Side-chain preferences of an antibody Fv against a nuclear transport factor 2 family protein

A phenylalanine at the very end of the chain, bearing both an aromatic ring and the terminal carboxylate, was the most distinctive residue of the site examined here. The target, a nuclear transport factor 2 family protein from Pseudomonadota, also presented hydrophobic residues on a helix and a strand, together with several loops. All structures and binding effects described below were estimated by computation, and experiments would be needed to confirm them.

Target sequence: MSNTTTAVDLLRRSLDRFLAKDMKGWTDLCAEDIVAEFPFAPPGSPTRIEGRPALYDYLRNYPEAIDIRSLPTLRAYCTEDPNVAIAEWSASGLVVSNGNPYDMSYATFVTFRDGLIVNYREYWNPQVFLKAMGAAGF

Starting Fv: VH: EVQLVQSGAEVKKPGASVKVSCKASGYFFWFSPIHWVRQAPGQGLEWIGGILLGFEMTVYRRKFQGRVTMTADTSTSTVYMELSSLRSEDTAVYYCARQKRAFSFGVWGQGTLVTVSS VL: DVQVTQSPSSLSASVGDRVTITCRSSQSTLIEGFSDFLSWYLHKPGKAPQLLIYEASKRSSGVPDRFSGSGSGTDFTLTISSLQPEDFATYYCMQGNKKESTFGQGTKVEIK

In silico complex, binder last:
Amino acid sequence: MSNTTTAVDLLRRSLDRFLAKDMKGWTDLCAEDIVAEFPFAPPGSPTRIEGRPALYDYLRNYPEAIDIRSLPTLRAYCTEDPNVAIAEWSASGLVVSNGNPYDMSYATFVTFRDGLIVNYREYWNPQVFLKAMGAAGF
Amino acid sequence: EVQLVQSGAEVKKPGASVKVSCKASGYFFWFSPIHWVRQAPGQGLEWIGGILLGFEMTVYRRKFQGRVTMTADTSTSTVYMELSSLRSEDTAVYYCARQKRAFSFGVWGQGTLVTVSS
Amino acid sequence: DVQVTQSPSSLSASVGDRVTITCRSSQSTLIEGFSDFLSWYLHKPGKAPQLLIYEASKRSSGVPDRFSGSGSGTDFTLTISSLQPEDFATYYCMQGNKKESTFGQGTKVEIK
Repeated sequence: MSNTTTAVDLLRRSLDRFLAKDMKGWTDLCAEDIVAEFPFAPPGSPTRIEGRPALYDYLRNYPEAIDIRSLPTLRAYCTEDPNVAIAEWSASGLVVSNGNPYDMSYATFVTFRDGLIVNYREYWNPQVFLKAMGAAGF
Repeated sequence: EVQLVQSGAEVKKPGASVKVSCKASGYFFWFSPIHWVRQAPGQGLEWIGGILLGFEMTVYRRKFQGRVTMTADTSTSTVYMELSSLRSEDTAVYYCARQKRAFSFGVWGQGTLVTVSS
Repeated sequence: DVQVTQSPSSLSASVGDRVTITCRSSQSTLIEGFSDFLSWYLHKPGKAPQLLIYEASKRSSGVPDRFSGSGSGTDFTLTISSLQPEDFATYYCMQGNKKESTFGQGTKVEIK
């Protein structure tokens, strides 16, 4: 039968492309009508992005802001819905503008349809982010 | 890829304030720092301060502390620098610049002449 | 406060000459685990400054290979291997960190 790509396989592939700083390749894993959600994003950062072009515009400059150097941990989970995968993962690197260490943990929920990401919901700690960027008292 | 377009020349009297804008075209990333640098006649480049776009986190050179305010409007990708209590020595060309890796200033606005005269 | 001093303040040279400008920072520019936060700029009257070198030795996109930077920590050098007519300008080094950015006083390069 066909080589069946699992939701977990696609999630792992997305993280590989993120680490490689290949943001175009990352968005190529997405459906044209992708919805990306960042529910804990701090003020001034979007909590929802609709469409692959808008998502690429959001991501393409990320490596110029944060130099991710490793993904130290990843635990991926299948769910009762074979099109949904969950991951707990982390990233380690530097904030490019100021040289501060960046160490972030993520929880990510990914929904696939026809081998493409159609929904991407990612939780991360905005206080860790703001401290790394040099913000105080947030 | 990114261009910075600044507001036009200003003429001000001592004691007034001036507000210069810097609009980024094609610029979308929320957390790219913008800096302000000036050059007075016959002088070198002088860094004034910077702002982390999206949070309005600012850092100012000590000599400008209390006189300079930097703000941002992320919906229009525009940064503002306001300098108050103007003196004749504030006459200068004011540049905005986008920070790239390791505090390098890779993209610059065209400059805004501010003239302070009685 | 970080002090940044360039040498010389000015020089005259002919097309084809090798030009060397030095830059000294009162504090190390090296960020552990990253690089030196030291950059070089070219500035002509009526034009915006142009980034030439970042991280002490890396050429910015589109900058000719006759421009090179070297050094680490506190002492740095910009070299123009063969001066061209378009290279007469004022050159600045700059150190940056999260507290401040500091330009050197500048070096004016004039063609004889």

Numbering is sequential along each chain, and binder residues are marked VH or VL. Each variant was made from, and compared with, the best design then available, termed the parent.

The first variant combined VH W30D, VH G54T and VL F34V, and was predicted to diminish binding greatly. In the parent, VH Trp30 lay against target Gly44, Pro46 and Tyr58, VH Gly54 grazed Pro43 and Gly44, and VL Phe34 covered Leu94, Val96 and Gly99. The variant could not be placed reliably. Removing aromatic rings from both chains plausibly cost hydrophobic contact, but the individual effects were inseparable.

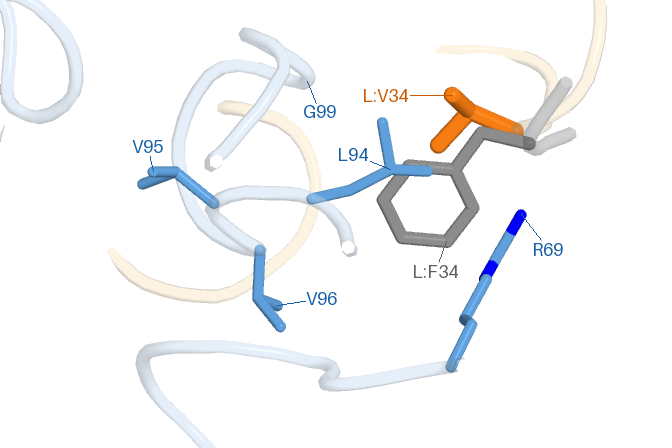
VL F34V is shown near target Arg69, Leu94, Val96 and Gly99, with the old side chain gray, the new one orange and target residues blue. In every panel, a dashed line is a polar contact in that particular model; the description keeps to bonds found in a majority of the models.

VH G54Q alone was predicted to diminish binding. The glycine had only brushed target Pro43 and Gly44, and no dependable model of the new complex emerged. The position may lack room for a side chain, or require a backbone conformation that glycine adopts most easily.

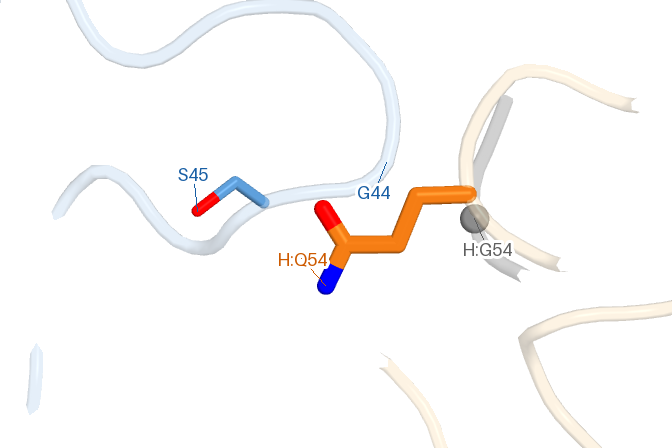
VH G54Q is shown beside target Gly44 and Ser45, with the variant laid onto the parent's pose.

VH M57T was predicted to boost binding. Methionine had rested on target Gly134 and Ala135, whereas threonine kept the Ala135 contact and hydrogen-bonded to its backbone. A short hydroxyl-bearing side chain probably suited this loop, whose small residues leave the main chain accessible. Nearby, VH Leu52 shifted from target Met133 to Gly134, while VH Tyr27 gained Asn61 and VH Phe55 lost Pro42. This variant became the parent.

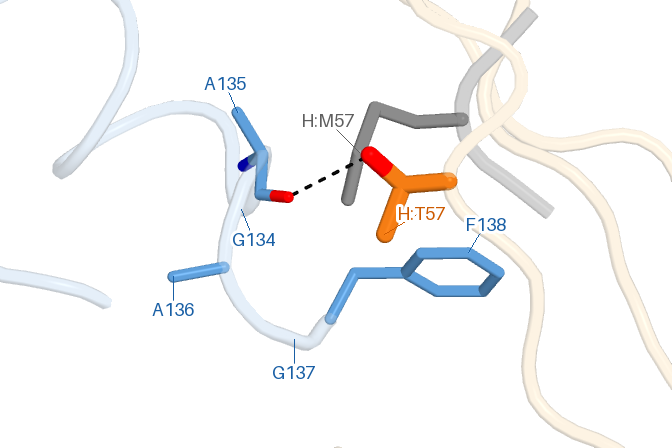
VH M57T is shown alongside the target segment from Gly134 to Phe138.

A boost in binding was predicted for VH K100G, which was carried forward. Neither lysine nor glycine made more than glancing contact around target Ser97. Elsewhere, however, VH Thr57 met target Phe138, VH Gln99 hydrogen-bonded to that residue's backbone, and VL Lys98 reached Gly137, although VH Phe29 lost Ala65. The benefit may therefore have been indirect, with glycine letting the Fv settle against the target's C-terminus.

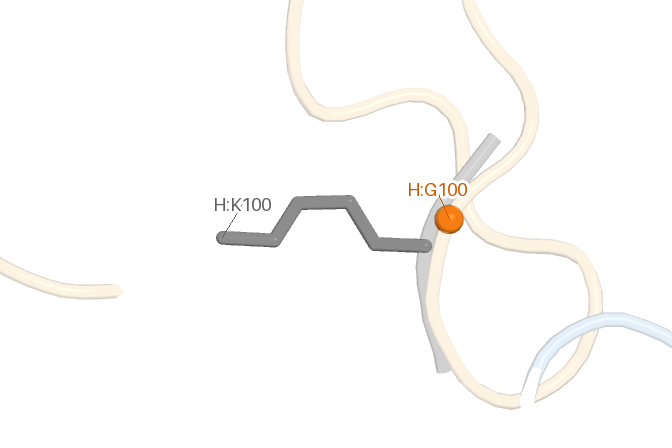
VH K100G is shown with no target residue close enough to be drawn.

Together, VH W30T, VH F31T and VL K98F were predicted to diminish binding severely. VH Trp30 had touched target Gly44, VH Phe31 had covered Gly44, Phe129 and Met133, and VL Lys98 had hydrogen-bonded to Asn100 while contacting Gly137 and Phe138. The new arrangement was uncertain. Threonines may have been too small to replace the rings, but the removal of the lysine could also have contributed.

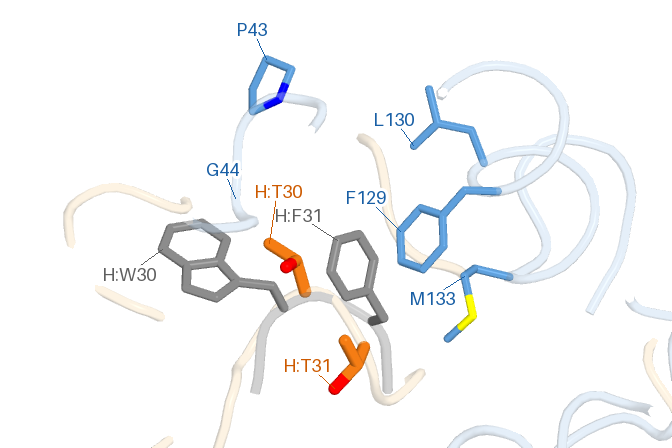
VH F31T and W30T are shown near target Pro43, Gly44, Phe129, Leu130 and Met133, with the variant laid onto the parent's pose.

VL F37Y was predicted to diminish binding sharply. Phenylalanine had sat against target Asn98, and the tyrosine variant gave no trustworthy placement. Since the residues differ only by a hydroxyl, the ring tip may have occupied a space unable to accommodate or satisfy a polar group.

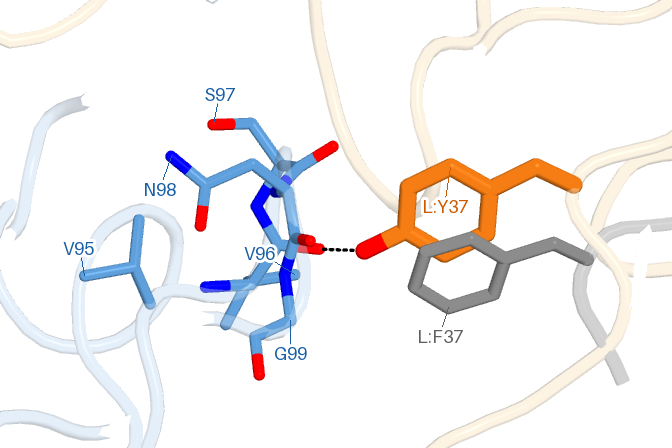
VL F37Y is shown beside the target segment from Val95 to Gly99.

With VH R101M, predicted binding diminished. Both arginine and methionine leaned on target Val96, so the contacts did not explain the difference. Arginine's charge or greater tolerance of solvent may have mattered.

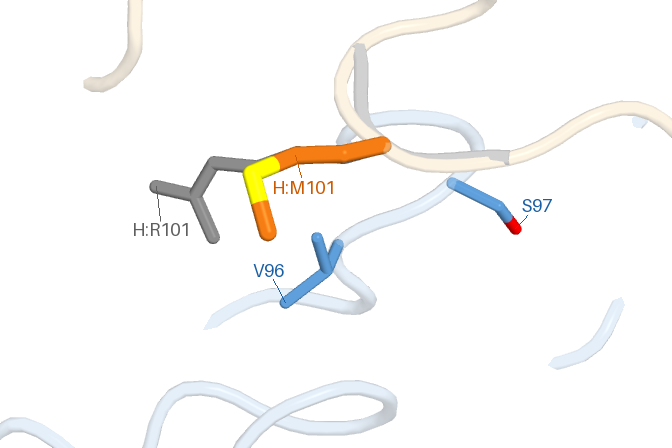
VH R101M is shown near target Val96 and Ser97.

The combination of VH F31Y, VL G33N and VL K98S was predicted to boost binding and became the parent. VH Tyr31 retained target Phe129 and Met133, exchanged contact with Gly44 for Leu130, and hydrogen-bonded to the Pro43 backbone. Tyrosine can serve both surfaces, offering a ring to the helix and a hydroxyl to the loop. VL Asn33 preserved the backbone hydrogen bond to target Arg69, while VL Ser98 kept Phe138 but gave up Asn100 and Gly137. The tyrosine offered an attractive explanation, but none of these substitutions was tested alone.

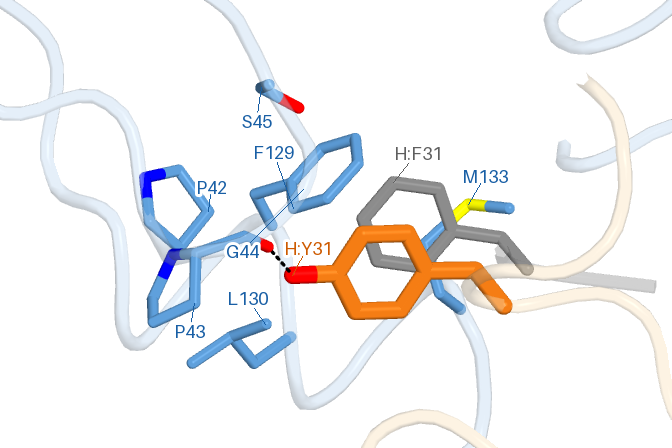
VH F31Y is shown with target Pro42 to Ser45, Phe129, Leu130 and Met133.

VH P33W was predicted to diminish binding. Proline had contacted target Phe138; tryptophan kept it, added Gly134 and Gly137, and hydrogen-bonded to the Met133 backbone. However, VH Leu52 lost target Phe138, and VH Trp30 moved from Pro43 and Gly44 to Tyr58, Tyr62 and Phe129. The bulky ring apparently won its local contacts by disturbing a better arrangement of its neighbours.

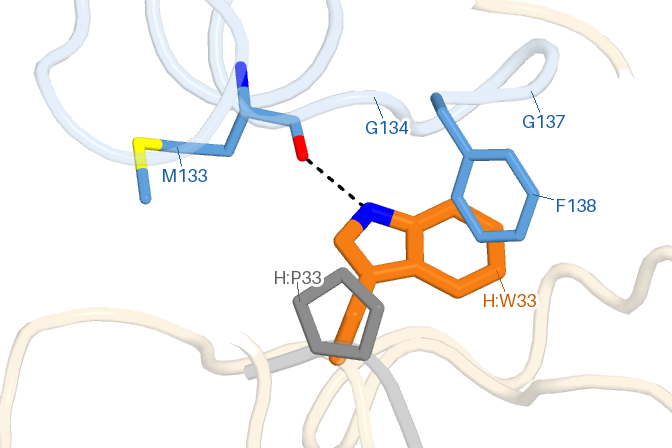
VH P33W is shown near target Met133, Gly134, Gly137 and Phe138.

Binding was predicted to diminish greatly when VH Y31L, VH L52F and VL F34W were combined. VH Leu31 still touched target Phe129 and Met133 but lacked the Leu130 contact and the Pro43 hydrogen bond. VH Phe52 kept target Phe138 and traded Gly134 for Met133, while VL Trp34 had the same partners as before. Elsewhere, VL Ser98 lost target Phe138 and VH Phe103 gained Asn98. Losing the tyrosine was a plausible cause, as was crowding by either enlarged residue.

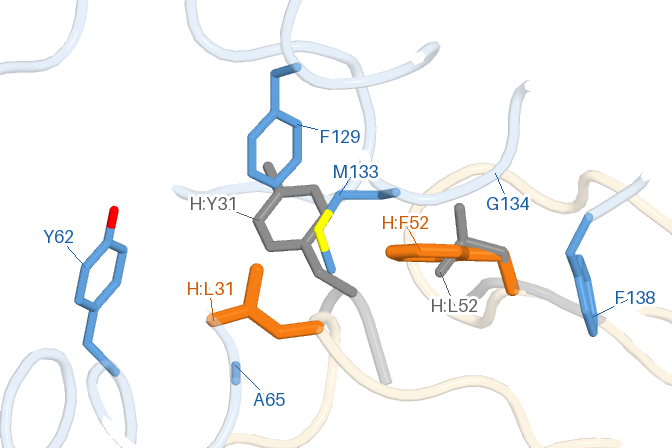
VH Y31L and L52F are shown near target Phe129, Met133, Gly134 and Phe138, with the parent laid onto the variant's pose.

A variant carrying VH F28P, T57H and F103I was predicted to diminish binding markedly. VH position 28 had no persistent target contact with either residue, and VH Ile103 preserved the main-chain hydrogen bond with target Ser97. VH His57 kept target Phe138 but lost both its packing and its hydrogen bond at Ala135, and VH Tyr31 lost Met133. This fitted the earlier preference for threonine, although proline might also have distorted CDR-H1, and an effect of isoleucine could not be excluded.

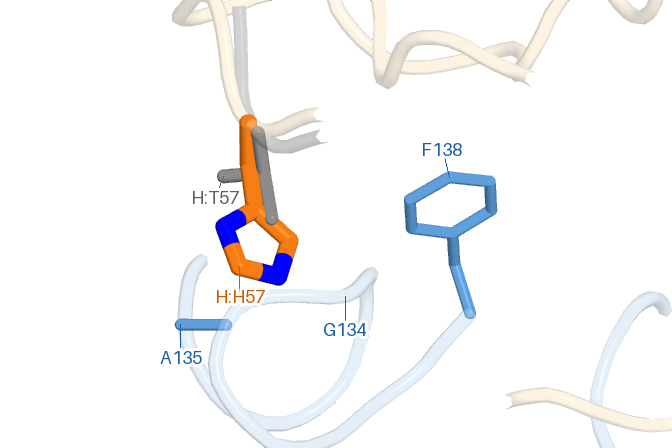
VH T57H is shown beside target Gly134, Ala135 and Phe138.

VL K99S left predicted binding essentially unchanged and was not retained. Neither side chain engaged the target steadily, which probably explained the tolerance.

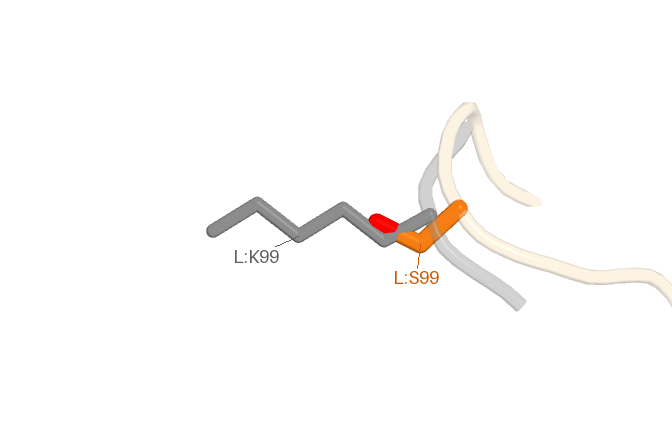
VL K99S is shown with no target residue within drawing distance.

For VL I31N, binding was predicted to diminish steeply. Isoleucine had merely skimmed target Gly99, and asparagine skimmed Asn98 and Gly99. Farther away, VH Tyr31 lost its Pro43 hydrogen bond and Leu130 contact on the target, and VH Trp30 lost Pro43. New hydrogen bonds from VH Trp30 to target Gly44 and VH Ala102 to Ser97, and contact between VH Phe103 and target Asn98, evidently did not compensate. Isoleucine may have supported the shape of CDR-L1 and thereby the seating of the whole Fv.

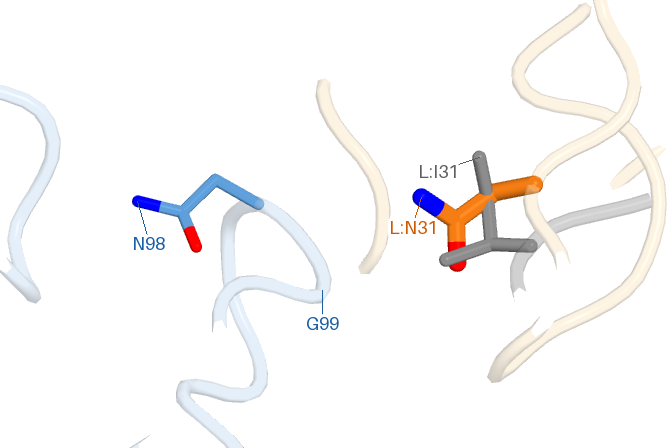
VL I31N is shown near target Asn98 and Gly99.

VL F34L was predicted to diminish binding greatly. Phenylalanine had lain across target Leu94, Val96 and Gly99, which leucine scarcely reached, and a new salt bridge between VH Arg101 and target Glu64 did not offset the loss. Hydrophobicity alone thus seemed insufficient without the reach and flat face of a ring.

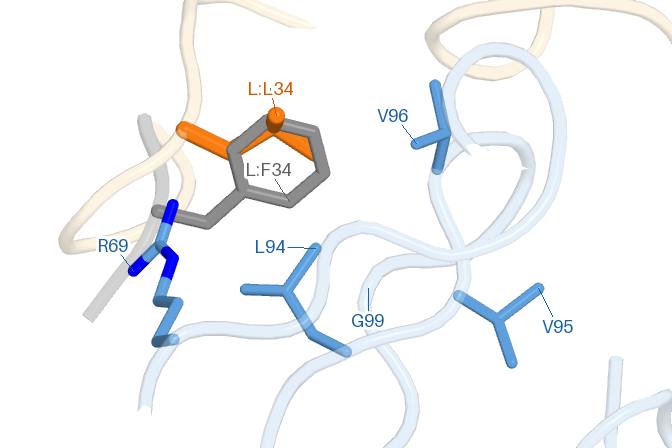
VL F34L is shown with target Arg69, Leu94, Val95, Val96 and Gly99.

The best design overall carried VH F31Y, M57T and K100G with VL G33N and K98S, and was predicted to bind far better than the starting Fv.

Final Fv: VH: EVQLVQSGAEVKKPGASVKVSCKASGYFFWYSPIHWVRQAPGQGLEWIGGILLGFETTVYRRKFQGRVTMTADTSTSTVYMELSSLRSEDTAVYYCARQGRAFSFGVWGQGTLVTVSS VL: DVQVTQSPSSLSASVGDRVTITCRSSQSTLIENFSDFLSWYLHKPGKAPQLLIYEASKRSSGVPDRFSGSGSGTDFTLTISSLQPEDFATYYCMQGNSKESTFGQGTKVEIK

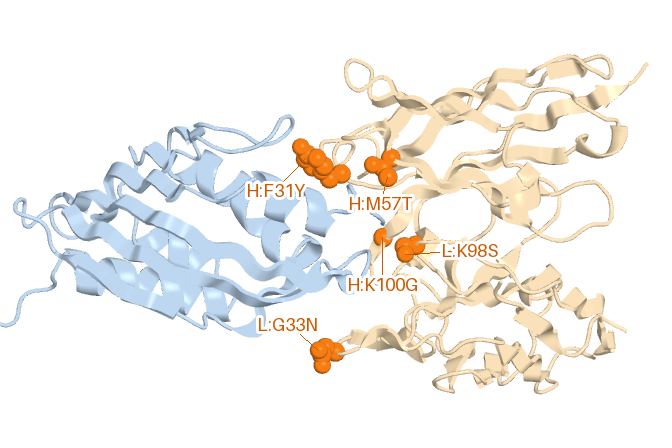
The final complex is shown with the target pale blue, the binder pale orange and the side chains that differ from the start as orange spheres.

Taken together, the predictions favored aromatic residues on both sides of the site. VH Trp30 and Tyr31 met the target loop at Pro43, with the tyrosine also covering helical Phe129, Leu130 and Met133, while VL Phe34 and Phe37 covered the target stretch from Leu94 to Gly99. Main-chain hydrogen bonds joined VH Ala102 and Phe103 to target Val96 and Ser97. The target's terminal Phe138 was surrounded by VH Pro33, His35, Leu52, Thr57 and Val59 and VL Ser98, with the short threonine also bonding to the target's Ala135 backbone. Glycine was preferred at VH 54 and 100, arginine at VH 101 and isoleucine at VL 31. The predictions argued against shrinking the ring at VL 34, adding a hydroxyl at VL 37, placing bulk at VH 33, or assuming that a residue with little target contact was free to change.